Designing a minibinder against a PID domain-containing protein from Rhabditida

The target is a PID domain-containing protein from Rhabditida, possibly just one domain of it: MQSSLLACNVAYIGSVDCESLTGSECVRRAVARTVEDTQRGLSRPVSVHFKVSSQGVTLTDNTRKVFFRRHFPVNTVIFAGMDPADRKFDNYCVIGFHDSCVRNARLFAIVARKPSSMENACHVFAEFEPEQPASAVVNFINKVLFANRRS

The starting design is a 66-residue minibinder: MPNVFAMTRKELEDYLYDIAQPILDEIRAEEEARNGSSDGYGNPSPEHVKAAREIVERLVELIMAQ

Predicted complex (target, then binder):
Amino acid sequence: MQSSLLACNVAYIGSVDCESLTGSECVRRAVARTVEDTQRGLSRPVSVHFKVSSQGVTLTDNTRKVFFRRHFPVNTVIFAGMDPADRKFDNYCVIGFHDSCVRNARLFAIVARKPSSMENACHVFAEFEPEQPASAVVNFINKVLFANRRS
Amino acid sequence: MPNVFAMTRKELEDYLYDIAQPILDEIRAEEEARNGSSDGYGNPSPEHVKAAREIVERLVELIMAQ
Repeated sequence: MQSSLLACNVAYIGSVDCESLTGSECVRRAVARTVEDTQRGLSRPVSVHFKVSSQGVTLTDNTRKVFFRRHFPVNTVIFAGMDPADRKFDNYCVIGFHDSCVRNARLFAIVARKPSSMENACHVFAEFEPEQPASAVVNFINKVLFANRRS
Repeated sequence: MPNVFAMTRKELEDYLYDIAQPILDEIRAEEEARNGSSDGYGNPSPEHVKAAREIVERLVELIMAQ
């Protein structure tokens, strides 16, 4: 068992190609695009189990209807942050939350290098569990995945 | 080798989905290569996800019936 581990359920909103971008501008753009797509009915968020450990980030689709599992190795995760525009994800139904809609949720994202590529993608999420707000998830990622990269 | 007949339903589901995962990943990668998708994190096609899930669900039912 890992000595540092965070696991919680969140809504997975979507992913966008960021080319070479990272940081808060990449997050801002990705949140804007994924929220717009959701509002327009072009995509529907799905309930995922979000696990962070020293090995990286693992997403599991709680429904198994959209995908099964995705793993982002620690060396590919470049950035994690809150939506700089502090948008709220409100009144959208999420696949796998028992037909409940997420209300007034904050958004966060991770930026990761794509497999076999020099380019990045940004993956956008909304908080769901009161005990694990988006800021706590982002803080944990920064503590566990990024704190020891300056050697 | 784990004893699948001693697993809870949840443990068995997780185990079988972990076995299925790389197969679904390979199918998605082949589709991306043919269709020109570039992001590497796209969803598998709905029909392949459904087929894989149905196989796992059937295996779970067969094993749990023992």

Two binder helices and the loop between them meet the target around Arg64 to Arg70. The binder's Tyr17, Ala20, Leu24 and Ala52 gather around the target's loop residue Phe68, while its Asp14 and Asp18 form salt bridges with target Arg64 and Arg69, respectively. The binder's loop hydrogen-bonds to target Arg70.

All structures and binding changes here are computed predictions, with no measurement to confirm them. Each variant is compared with the working design, the best one so far.

What happens with Tyr17→Gln in the first helix and Arg53→Asp in the second?

Result: a predicted loss, with no reliable pose. Tyr17 had rested against target Arg64 and Phe68, and Arg53 had hydrogen-bonded to the backbone of that Arg64. Removing either the ring or the long hydrogen-bond donor could be responsible.

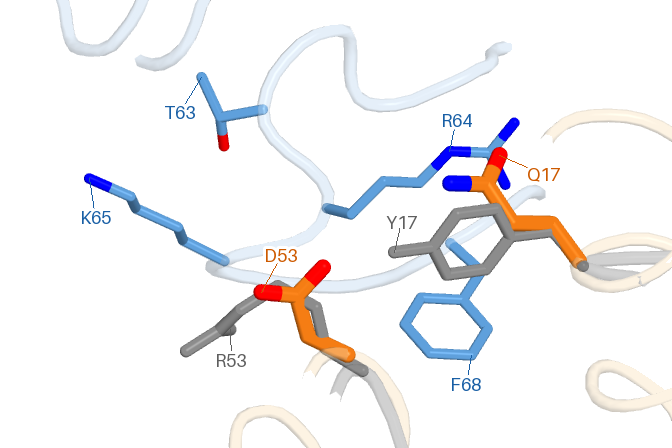
Tyr17→Gln and Arg53→Asp laid onto the earlier pose near target Arg64 and Phe68, with old side chains gray, new ones orange and target residues blue. These views use one predicted model apiece and draw its polar contacts as dashes; the description keeps to bonds found in a majority of the models.

How about Leu24→Met in the first helix, with Ser38→Asp and Asp39→Gly in the loop?

Result: predicted affinity falls, and the binder's placement is uncertain. Leu24 had packed against target Phe68, whereas the loop pair only brushed the target. Altered packing is plausible, but no substitution can be singled out.

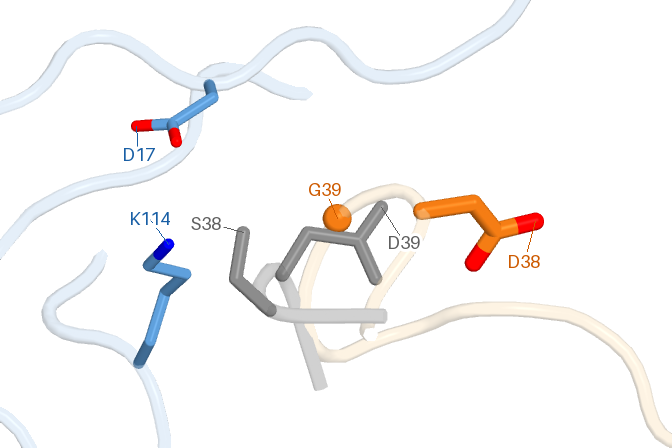
Ser38→Asp and Asp39→Gly laid onto the earlier pose near target Asp17 and Lys114.

What does Gly42→Ala do in the loop?

Result: a predicted gain, and it enters the working design. The backbone hydrogen bond to target Arg70 persists. Binder Asp14 loses its salt bridge to target Arg64, and binder Asp39 approaches the like-charged target Asp17, so the contacts do not explain the gain. Alanine may stiffen the loop.

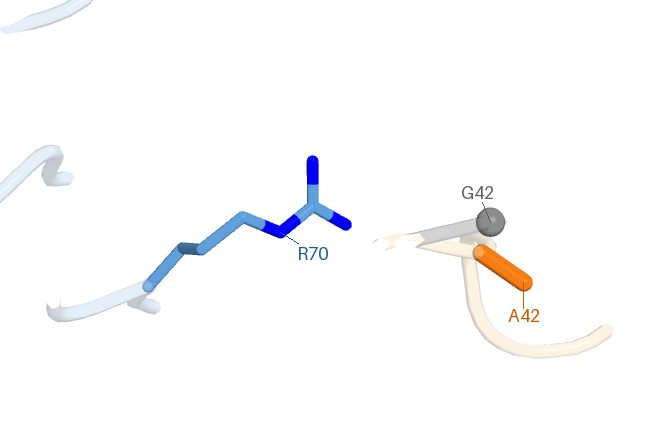
Gly42→Ala beside target Arg70.

What about Tyr17→Lys alone?

Result: a large predicted loss, without a dependable pose. Lysine replaces the ring that lay against target Arg64 and Phe68 with a flexible, positive chain, probably a poor neighbour for arginine.

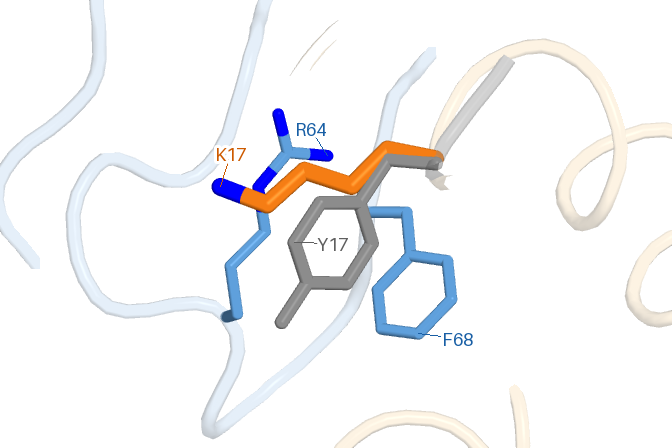
Tyr17→Lys laid onto the earlier pose near target Arg64 and Phe68.

How does Ala20→Met fare in the first helix?

Result: this variant is a better predicted binder and becomes the working design. Both residues contact target Phe68, but methionine offers more nonpolar surface, which may fit the ring more snugly.

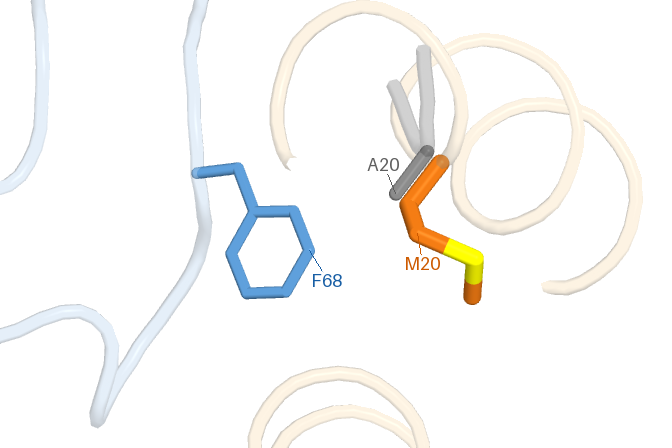
Ala20→Met beside target Phe68.

What if Glu32→Arg in the first helix accompanies Asp39→Gly?

Result: predicted affinity rises, and both substitutions stay. Position 32 makes no lasting target contact either way, while Gly39 removes the negative charge near target Asp17. Binder Glu13 and Asp14 gain salt bridges to target Arg64 and Arg69, respectively, though binder Tyr41 loses some contacts. Relieved repulsion may help, but Asp39→Gly also appeared in an earlier losing variant and is never tested alone.

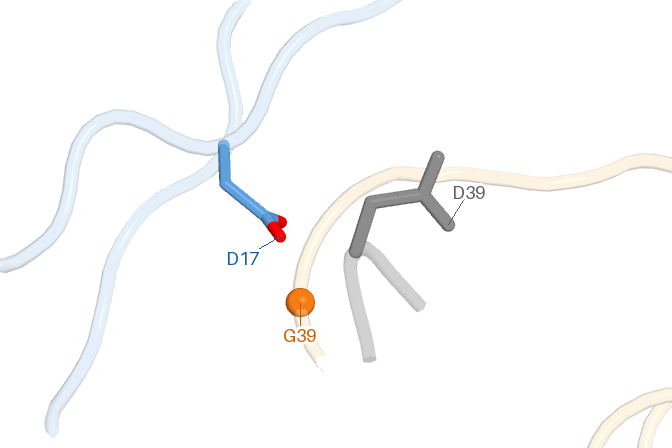
Asp39→Gly near target Asp17, with the old binder laid onto the new pose.

What follows from Tyr17→Leu and Asp18→Trp, neighbours in the first helix?

Result: predicted affinity falls sharply, and no pose can be trusted. Tyr17 had touched target Arg64, Phe68 and Arg69. Asp18 had a salt bridge to target Arg69 and a hydrogen bond to target His71, both strand residues. The variant gives up a ring and a charge together, so either could matter.

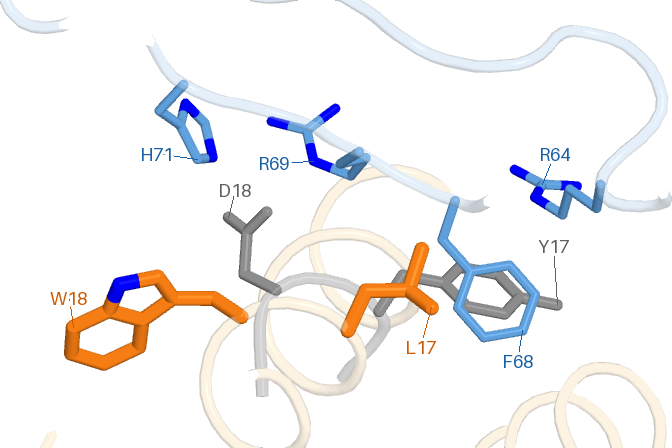
Tyr17→Leu and Asp18→Trp laid onto the earlier pose near target Arg64, Phe68, Arg69 and His71.

What about Met20→Val and Arg34→Lys in the first helix, plus Ser37→Ile in the loop?

Result: a predicted gain, and all three join the working design. Valine, like methionine, supplies a nonpolar contact with target Phe68. Positions 34 and 37 have no steady target contact before or after. The contacts neither explain the gain nor assign the credit.

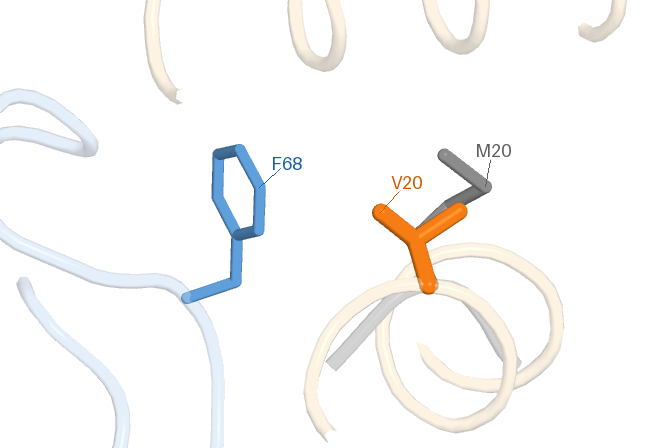
Met20→Val beside target Phe68.

What does lengthening an acid do, as in Asp18→Glu?

Result: a large predicted loss. Glutamate only grazes target Arg69 and His71, losing aspartate's salt bridge and hydrogen bond, and binder Tyr17 loses contact with Arg69. The charge is unchanged, so the extra methylene probably misplaces the carboxylate.

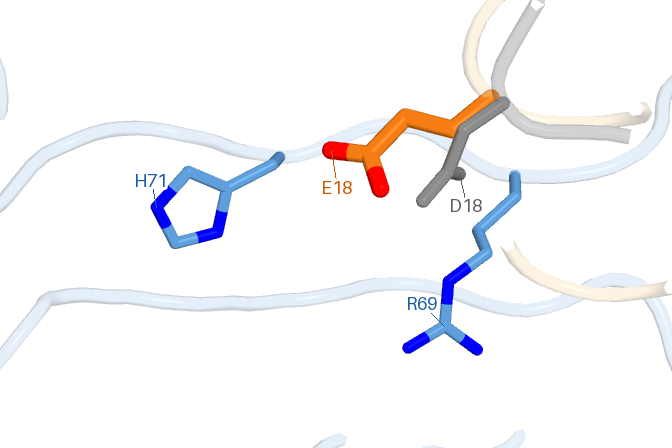
Asp18→Glu near target Arg69 and His71.

How does the second helix respond to Val49→Ala?

Result: the variant is a much poorer predicted binder. Valine packed against target Lys65, Val66 and Phe68, whereas alanine reaches only Val66. The smaller side chain probably leaves a gap against this target loop.

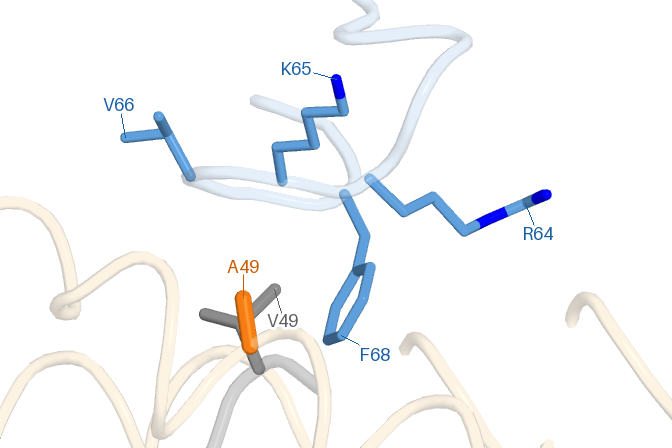
Val49→Ala near target Lys65, Val66 and Phe68.

What happens with Asp25→His in the first helix?

Result: predicted affinity falls. In the working design, Asp25 forms a salt bridge with Arg70 on a target strand. Histidine lacks the negative charge and holds no steady contact, which likely accounts for the loss.

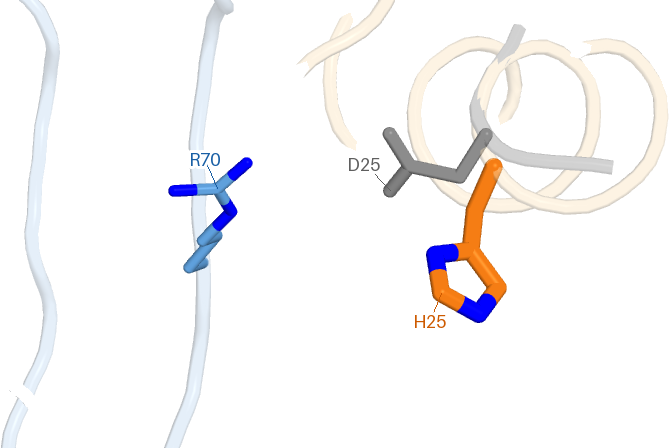
Asp25→His near target Arg70.

And Asp25→Gly?

Result: a steep predicted loss. The bridge to target Arg70 disappears here too. Glycine also tends to destabilize helices, which may be why it fares worse than histidine.

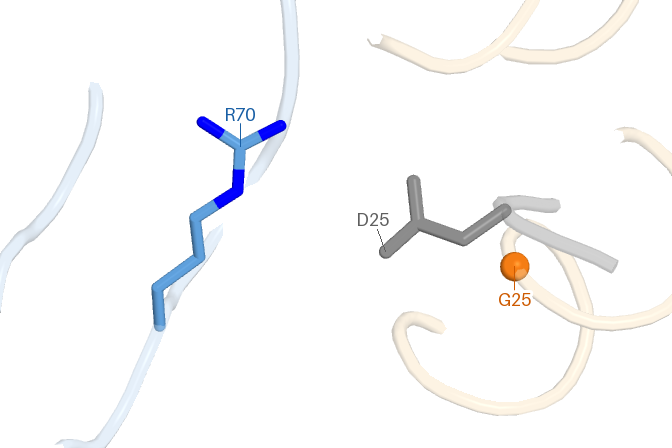
Asp25→Gly near target Arg70.

What comes of pairing Tyr17→Met with Ala42→Arg in the loop?

Result: predicted affinity drops a long way. Methionine keeps tyrosine's contacts with target Arg64, Phe68 and Arg69, but binder Val49 loses Phe68. Ala42 had only skimmed target Arg70, and Arg42 finds no stable partner. Either the missing ring or the added positive charge could be costly.

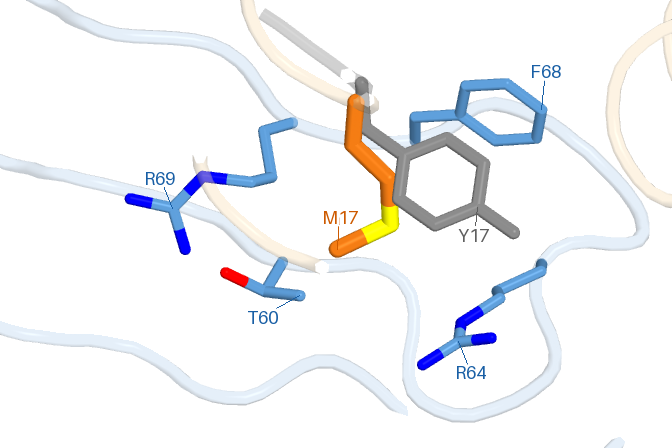
Tyr17→Met near target Arg64, Phe68 and Arg69.

What about Glu13→Lys and Leu24→Phe in the first helix, with Pro44→His in the loop?

Result: a large predicted loss, with the pose left in doubt. Lys13 reverses a charge that paired with target Arg64, Phe24 adds bulk where leucine met target Phe68, and His44 replaces a rigid proline at the interface's edge. Repulsion, crowding or loop flexibility might each contribute.

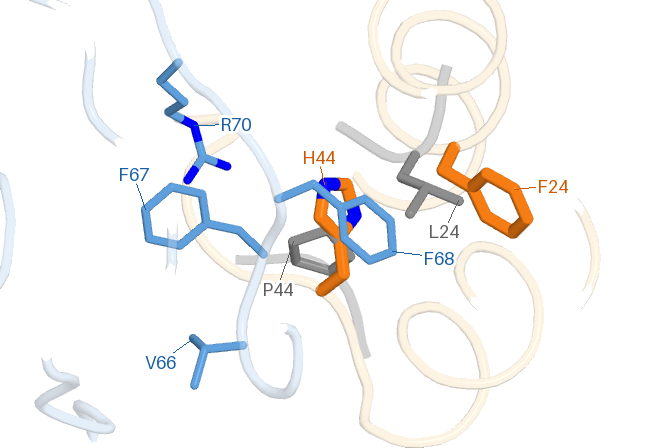
Leu24→Phe and Pro44→His laid onto the earlier pose near target Val66, Phe67, Phe68 and Arg70.

What does Pro46→Asp do in the second helix?

Result: it makes a far poorer predicted binder. Aspartate forms a salt bridge with target Arg44, which proline hardly touched, but the pose shifts. Binder Tyr17, Gly40 and Asn43 lose contacts with target Arg69, Asp17 and Val66, respectively. Binder Arg28 gains a hydrogen bond to the backbone of target Val66 but nears the like-charged target Arg70. The new bonds apparently cannot pay for the rearrangement.

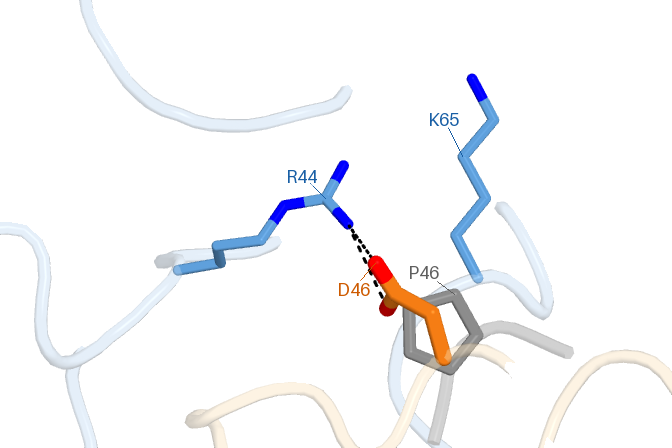
Pro46→Asp near target Arg44 and Lys65.

How do Tyr17→Trp and Arg53→Tyr fare together?

Result: predicted affinity falls heavily, and no convincing pose emerges. Tryptophan is bulkier than the tyrosine lying against target Arg64, Phe68 and Arg69. Tyr53 may be unable to reproduce arginine's hydrogen bond to the backbone of target Arg64 or its packing on Phe68. Their effects cannot be separated.

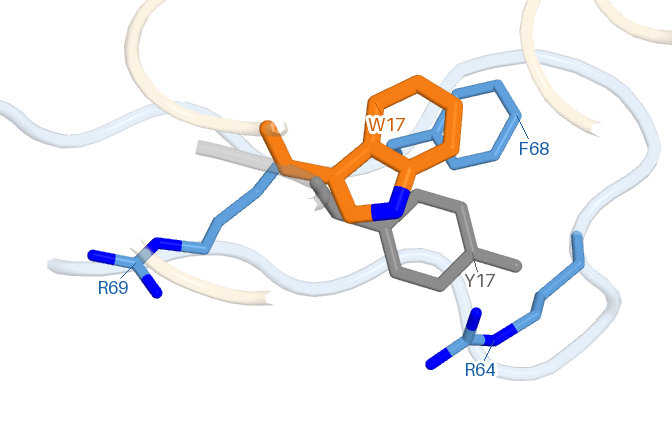
Tyr17→Trp laid onto the earlier pose near target Arg64, Phe68 and Arg69.

The best design overall carries Ala20→Val (by way of methionine), Glu32→Arg, Arg34→Lys, Ser37→Ile, Asp39→Gly and Gly42→Ala. It is a far better predicted binder than the start, with a confidently modelled interface: MPNVFAMTRKELEDYLYDIVQPILDEIRAEERAKNGISGGYANPSPEHVKAAREIVERLVELIMAQ

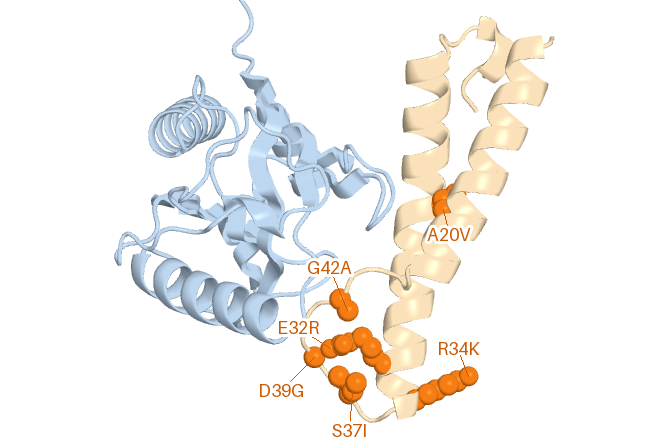
The final complex, with the target pale blue, the binder pale orange and side chains that differ from the start as orange spheres.

So what does this target want? The predictions favor a close-fitting enclosure around its Phe68, built from binder Tyr17, Val20, Leu24, Val49 and Ala52. Position 20 accepts valine or methionine, while position 49 prefers valine to alanine. Every variant replacing Tyr17 is a predicted loss, although only lysine is tested alone. The evidence for keeping Leu24 and Arg53 comes from combined substitutions.

Around that core, the predictions favor well-placed acids facing the target's arginines: binder Glu13 for Arg64, Asp14 and Asp18 for Arg69, and Asp25 for Arg70. Binder Gln21 and Arg53 add hydrogen bonds to the target's backbone, and Tyr41 and Asn43 to its Arg70. In the binder's loop, alanine is favored over glycine at 42, and an uncharged residue at 39 may help.

The predictions argue against lysine at binder position 17, lengthening Asp18, shrinking Val49, removing the acid at 25, and trading Pro46 for a salt bridge that shifts the pose.